Scientist: The target is a DUF3558 family protein from Actinoalloteichus: MSSVRPSVVLLVAAALLTGCAGGEEPAAQPSATPSAPPSSSAPAEPGAGGEDLGLAEVDLCALLTEEQLAELGVNDEPMSPPADPDHPPVRECRLPTLHEDSFGLYSLALVPAEDADALVDALGLDPGDGTEISGLPATTYPATEGSPEVCAFAVDLAPDQLLLAARMVDGVETTAARTCEEASTAAEYAVEALLDL

The starting binder is a nanobody, numbered sequentially along its chain: QVQLVESGGGLVQPGGSLRLSCAASGFPMSYMYLTWVRQAPGKGPEWIADIDINGDIDRDDSTKGRFTISRDNAKNTLYLQMTSLKPEDTALYYCTATVTDPEAGFGIGVYRGPGTQVTVSS

The predicted pose of the binder on its target:
């Protein structure tokens, strides 16, 4: 049986964005015109080996080990949202963290690649740079200094399938870097488990 | 901005009853997975019960038979009916919500309220 632990999303801090730094452009900043981001039709196929994953039968809530859950701070049962007759079934697992100083949730979800545009609205985050999670291409949905509470990674598991790994904290002080580190760790654990199937 | 506000706590004698309410605002409760949690001083949080978006109750707890969770989506309100109260039920009671995006179908936020105090004492 699943259960959820409490938390409330905290207010905005007003740090500022001055970090100009990094003139290191990850490659190809898509020119000023954001075309559709990815090139899921890019030359290198995303998700090398991903088509062998057997994703149709995966139970996302059984994916991580108890030790991995503990390292993420998960201290309540993972839970899948129930089926909703008025909406499509959701392939998601929610992993609660019930600590005063890191109170929140991880979400692991299998998202069809054709639905990637919906992630902007659902997360409230714009896509950022490309990266890799455990050797697979991924798109970052980064937290910012002004809104450090949510960070996510969409990992290219297969040409038509993404793994979304998101970290959401509530009512605690955090930084964009910390929230994204936590999200990327969860993404790594989930991808590694999926590749072992 | 989603907010949860609990009410209905107070001082009650052993054997008494209380009905706690958790009023949600800022998003329809029909997209929320909802839980009641309590925390006594110096102890960790304890789950009371969960209720999903379909109204199904997912958890048994040590208060089975004494506490009943329910929701009224039209009023955007979650309830905990408590009966046969004992001194060990003294705690801060709060509700939590995990919000599901109606179009994407996955979680987009997690929230809790400040809680309402229940004190069971002669």
């Amino acid at each position: 049986m699943s259960s959820v632990r409490p938390s409330v999303v905290l207010l905005v801090a007003a740090a500022l964005l001055t970090g100009c730094a990094g003139g290191e452009e990850p490659a190809a900043q898509p020119s000023a015109t954001p075309s559709a981001p990815p090139s899921s039709s890019a030359p290198a196929e995303p998700g090398a080996g991903g088509e062998d994953l057997g994703l149709a039968e995966v139970d996302l809530c059984a994916l991580l080990t108890e030790e991995q859950l503990a390292e993420l701070g998960v201290n309540d049962e993972p839970m899948s949202p129930p089926a909703d007759p008025d909406h499509p079934p959701v392939r998601e697992c929610r992993l609660p963290t019930l600590h005063e100083d890191s109170f929140g949730l991880y979400s692991l979800a299998l998202v069809p690649a054709e639905d990637a545009d919906a992630l902007v609205d659902a997360l409230g985050l714009d896509p950022g740079d490309g990266t890799e999670i455990s050797g697979l291409p991924a798109t970052t949905y980064p937290a910012t200094e002004g809104s450090p509470e949510v960070c996510a990674f969409a990992v290219d598991l297969a040409p038509d399938q993404l793994l979304l790994a998101a970290r959401m904290v509530d009512g605690v002080e955090t930084t964009a870097a910390r929230t994204c580190e936590e999200a990327s760790t969860a993404a790594e654990y989930a991808v590694e488990a999926l590749l072992d199937l | 901005q989603v907010q949860l506000v609990e009410s209905g706590g107070g001082l009650v004698q052993p054997g008494g009853s209380l009905r706690l309410s958790c009023a949600a605002s800022g998003f329809p409760m029909s997209y929320m997975y909802l839980t009641w949690v309590r925390q006594a001083p110096g102890k960790g949080p304890e789950w009371i019960a969960d209720i999903d978006i379909n109204g199904d109750i997912d958890r048994d707890d040590s208060t089975k038979g004494r506490f009943t969770i329910s929701r009224d989506n039209a009023k955007n309100t979650l309830y905990l009916q408590m009966t046969s109260l004992k001194p060990e039920d003294t705690a801060l009671y709060y509700c939590t919500a995990t919000v599901t995006d109606p179009e994407a179908g996955f979680g987009i936020g997690v929230y809790r309220g400040p809680g309402t105090q229940v004190t069971v004492s002669s």

Where does it sit?

Colleague: Its CDR3 lies across target strands carrying E92, R94 and F103, and reaches helical residues L119 and A122. CDR1, CDR2 and framework W47 meet the target loop around D76 to A83. All structures and binding outcomes here are computer predictions, not measurements.

Scientist: In the binder, CDR1's Y33 rests on target M79, and CDR3's A104 grazes target A122. Would a design with Y33H and A104Y outcompete the start?

Colleague: Yes, plausibly by a wide predicted margin, and it becomes our reference. H33 keeps target M79, while Y104 meets target A118 and L119. The pose shifts, adding a salt bridge from binder R59 to target E77. Tyrosine may cover the helix better, but neither replacement is isolated.

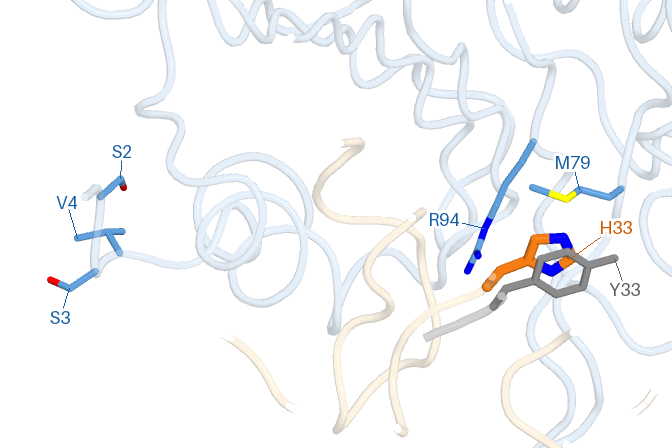
Y33H near target M79 and R94, with the old side chain gray, the new one orange and target residues blue. Dashes in these pictures mark polar contacts in a single prediction; the description keeps to bonds found in a majority of the models.

Scientist: CDR2's R59 pairs with target D76 and E77. If we introduce R59L, should we expect improvement?

Colleague: No, expect a steep decline. Leucine finds no lasting contact, and binder W47 stops packing against target D76. Losing both salt bridges and that packing together may be the cost.

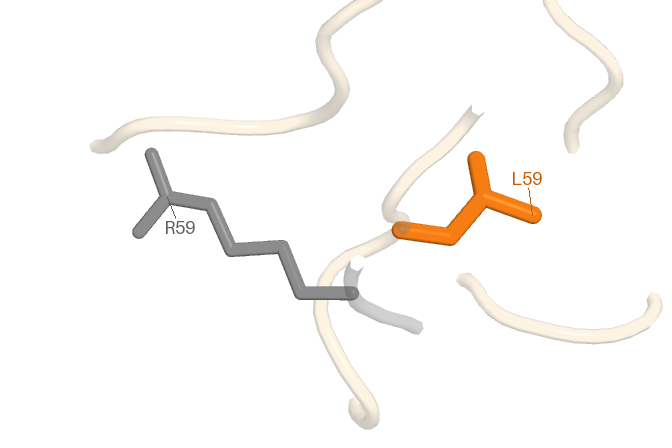
R59L, with the old binder overlaid on the new pose.

Scientist: In CDR3, E103 brushes target H87, and F106 nestles among target V90, E92, A109, V111 and L119. Which direction does affinity move with E103D and F106H?

Colleague: Sharply downward, in the prediction. No reliable pose emerges, so new contacts are unknown. Polar histidine may suit that largely hydrophobic pocket poorly, though E103D could contribute.

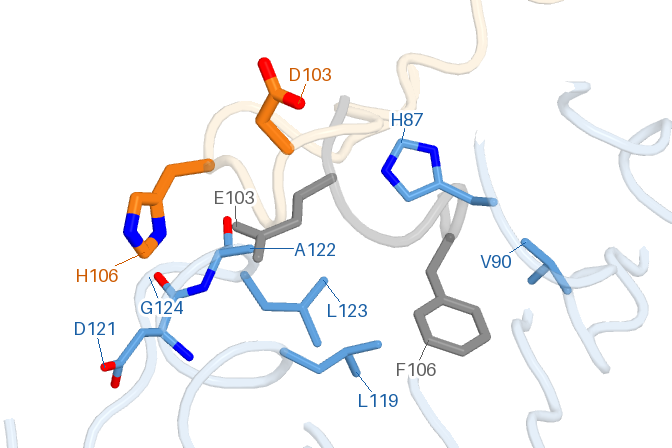
F106H and E103D, overlaid on the earlier pose near target H87, V90 and L119.

Scientist: CDR2's D52 lies against target P82, and CDR3's Y111 skims target F103 and D170. Would D52Y with Y111W outcompete the reference?

Colleague: Plausibly not; they are predicted to be evenly matched, so the reference stays. Y52 covers target P81 and P82, and W111 meets target D170. Losses elsewhere, including binder R59's bridge to target D76, may offset those gains.

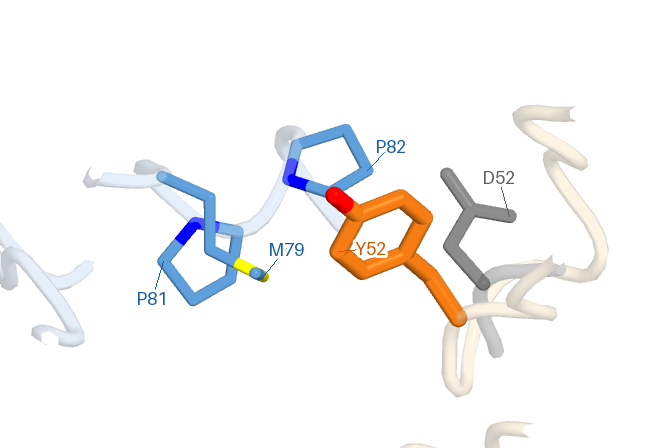
D52Y beside target M79, P81 and P82.

Scientist: CDR3's I108 leans on target A122 and L123, while binder G109 just reaches target M168. Should we expect I108F with G109L to help?

Colleague: No, expect a large decline. The binder has no dependable placement, so contacts cannot explain it. Perhaps this stretch lacks room for two larger side chains.

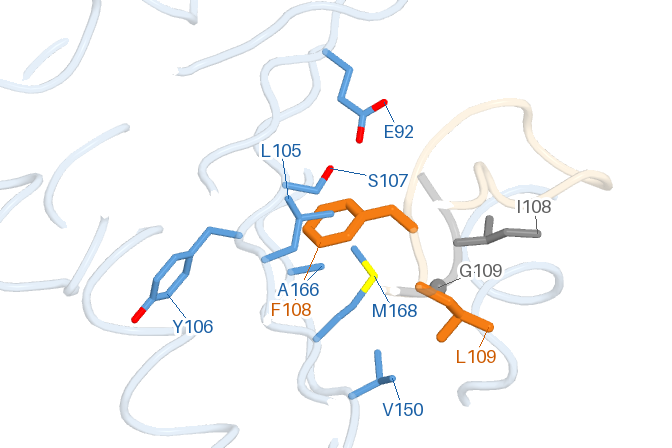
I108F and G109L, overlaid on the earlier pose near target E92, L105 and M168.

Scientist: CDR3's T98 touches target R94, and binder T100 hydrogen-bonds to it. Which way does affinity move with T98I and T100I?

Colleague: Upward, as modelled, and both enter the reference. I98 settles against target F103 and L105, while I100 only grazes target R94. The framework gains contacts with target L98, H99 and E100, although binder R59 leaves target E77. Added hydrophobic packing plausibly outweighs the lost polar contacts, with the credit belonging to the pair.

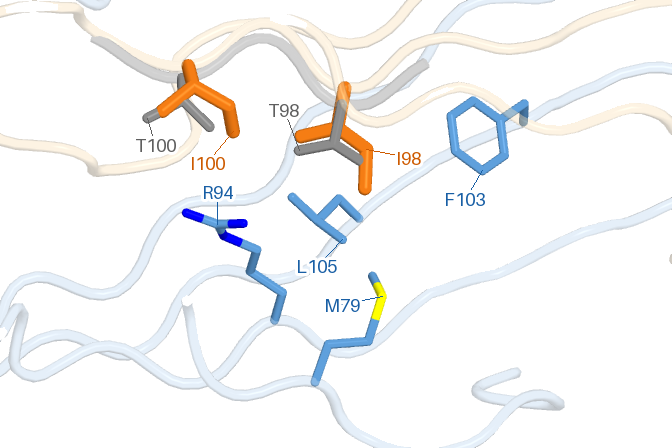
T98I and T100I near target R94, F103 and L105.

Scientist: CDR2's N54 hydrogen-bonds to target A83's backbone, and binder F106 contacts target V90, E92, A109 and L119. Would N54D with F106Y beat the reference?

Colleague: No, it is predicted to lose heavily, with no trustworthy pose. Burying tyrosine's hydroxyl could be costly, as could the new charge at binder position 54.

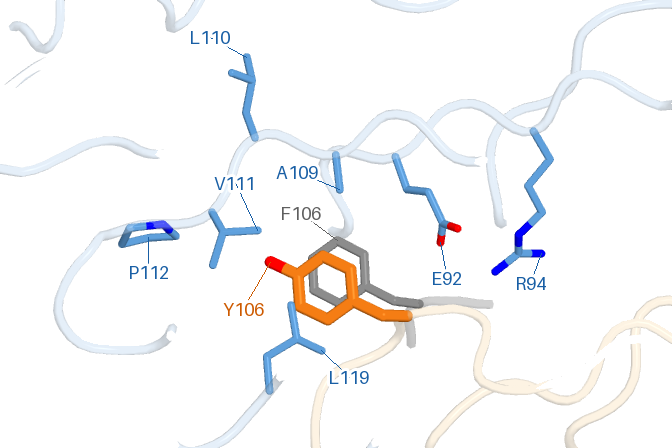
F106Y among target E92, A109, V111 and L119.

Scientist: Binder H33 rests on target M79, and CDR3's V110 fits against target F103, L105, M168 and V169. Should we expect improvement from H33F with V110F?

Colleague: No, expect a severe decline. F33 retains target M79, but F110 trades target M168 and V169 for G104, and framework contacts with target L98 are lost. The ring at 110 may be too bulky, though H33F could share the blame.

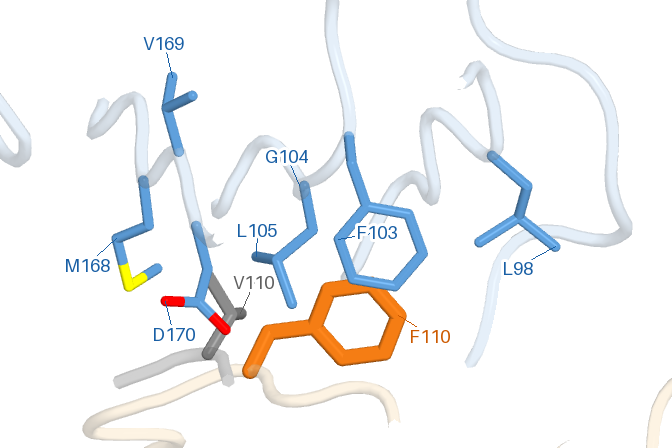
V110F near target F103, G104, L105 and M168.

Scientist: CDR3's G107 makes a backbone hydrogen bond to target E92. Where does affinity go with G107A?

Colleague: Predicted affinity rises, and this design becomes the reference. The bond persists, while binder F106 gains target V111 and binder I108 gains target L123. Alanine restricts the backbone more than glycine, which may steady its neighbours.

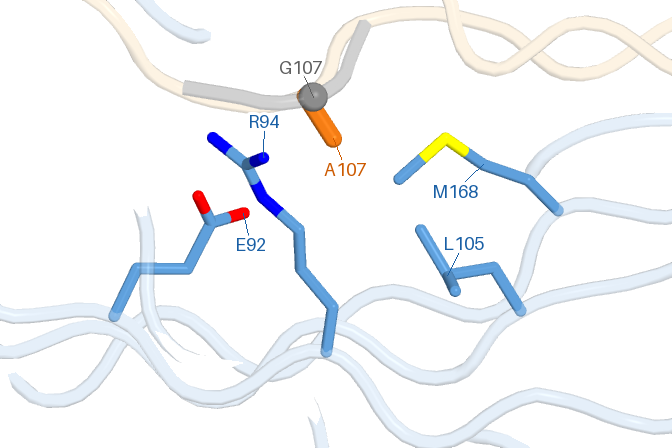
G107A beside target E92, R94, L105 and M168.

Scientist: Binder N54 bonds to target A83's backbone, and the backbone of CDR3's G105 bonds to target R94. Would N54W with G105W outcompete the reference?

Colleague: No, it would plausibly lose, going by the prediction. W54 lies against target P82 and D84; W105 keeps its bond and adds target H87 and V90. The extra packing may not repay the lost bond to target A83 and salt bridge to target D76.

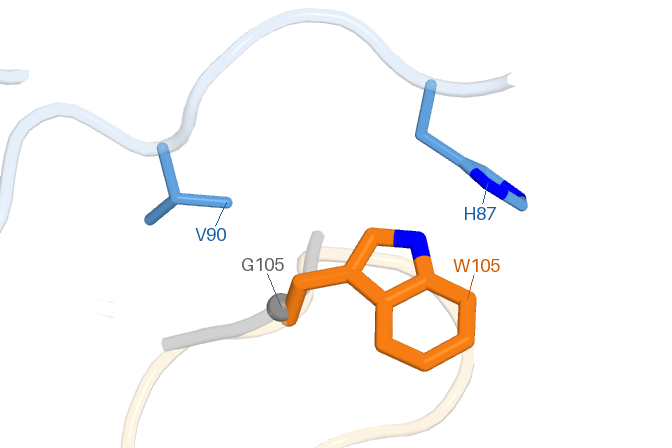
G105W beside target H87 and V90.

Scientist: The backbone of CDR3's P102 bonds to target H87, and binder F106 fills its pocket. If we introduce P102N and F106N, should the binder improve?

Colleague: No, expect a large drop. N102 hardly reaches target H87, and N106 retains only target L119. Asparagine is probably too small and polar for the pocket, though losing proline's rigidity may also matter.

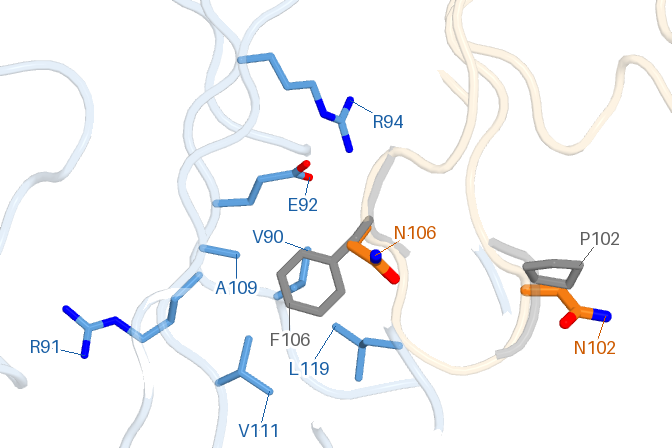
F106N and P102N near target V90, E92, V111 and L119.

Scientist: Binder R59 now bridges only to target D76, and binder F106 occupies that same pocket. Which direction does affinity move with R59Y and F106W?

Colleague: Nowhere; predicted affinity stays put, as does the reference. Y59 has no stable contact, while W106 touches target V90, V111, D115 and L119. The pocket apparently accepts another large hydrophobic ring, although the replacements could offset each other.

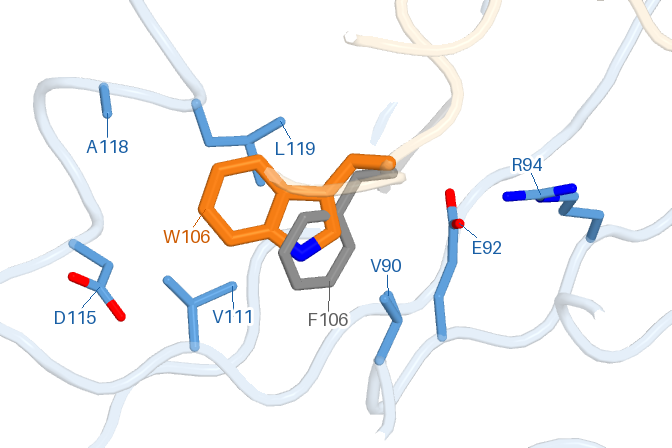
F106W among target V90, V111, D115 and L119.

Scientist: Binder N54 has its bond to target A83, and CDR3's A97 brushes target F103. Would N54L with A97L beat the reference?

Colleague: Plausibly not; the predictions look level, and neither is kept. L54 rests on target P82, while L97 still only skims target F103. Packing against proline may compensate for the missing hydrogen bond.

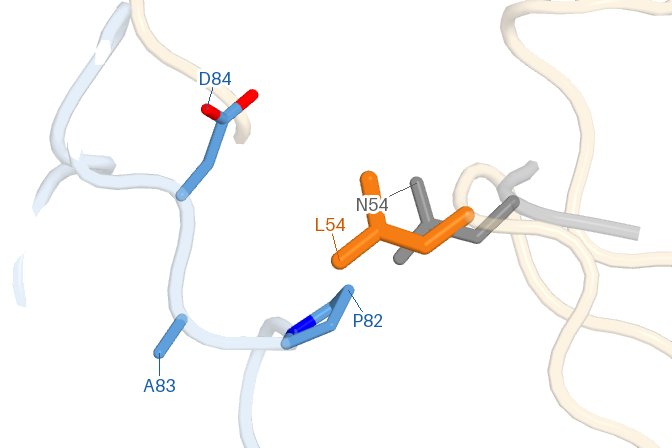
N54L beside target P82, A83 and D84.

Scientist: Given binder R59's salt bridge to target D76, should we expect improvement from R59K?

Colleague: No, expect no meaningful change, so arginine stays. Lysine holds no persistent contact, suggesting that this lone bridge is dispensable. The earlier leucine replacement removed more interactions, from a different reference.

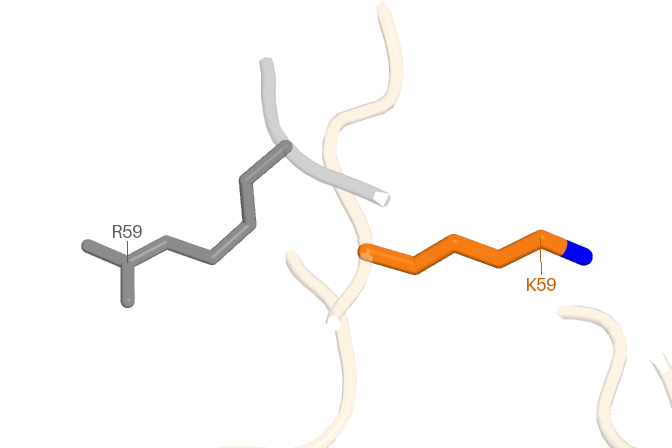
R59K, with the old binder overlaid on the new pose.

Scientist: Binder V110 sits against target F103, L105, M168 and V169. Which way does affinity move with V110L alone?

Colleague: Downward, by prediction. Like phenylalanine, leucine exchanges target M168 and V169 for G104, and framework contacts with target L98 and E100 are lost. A longer side chain probably nudges the binder out of place.

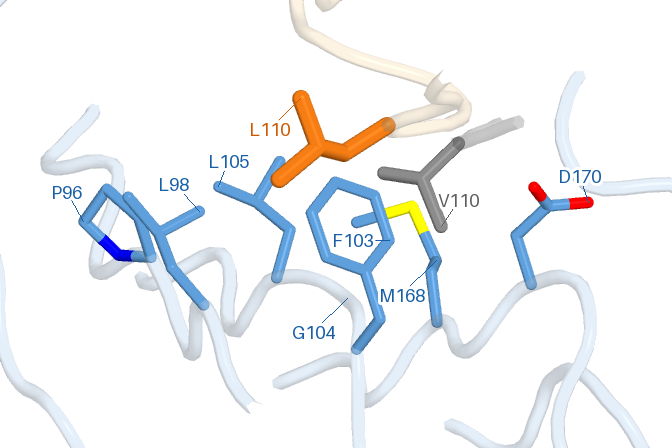
V110L near target F103, G104, L105 and M168.

Scientist: Which design comes out best overall?

Colleague: The one carrying Y33H, T98I, T100I, A104Y and G107A. It has a confidently modelled interface and is predicted to bind far better than the start: QVQLVESGGGLVQPGGSLRLSCAASGFPMSYMHLTWVRQAPGKGPEWIADIDINGDIDRDDSTKGRFTISRDNAKNTLYLQMTSLKPEDTALYYCTAIVIDPEYGFAIGVYRGPGTQVTVSS

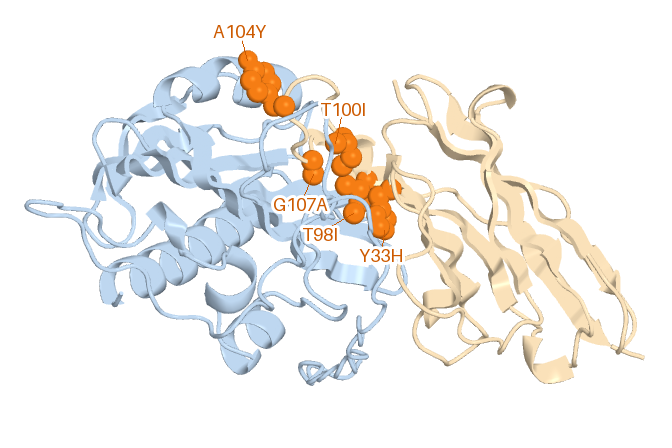
The final complex, with the target pale blue, the binder pale orange and side chains differing from the start as orange spheres.

Scientist: What does this target want from a binder?

Colleague: The predictions favor a closely fitting, largely hydrophobic CDR3, anchored by backbone hydrogen bonds to target H87, E92 and R94. The clearest evidence supports alanine over glycine at binder position 107 and compact valine at 110. Paired replacements suggest phenylalanine or tryptophan at 106, tyrosine at 104 against the target helix, and isoleucine at 98 against target F103 and L105. Framework contacts around target L98 extend the interface, while CDR2 tolerates some variation.

They disfavor larger side chains at binder position 110 and, in the setting tried, leucine at 59. With less certainty, because these changes come in pairs, they also disfavor histidine, asparagine or tyrosine at 106, added bulk at 108 and 109, and tryptophans at 54 and 105.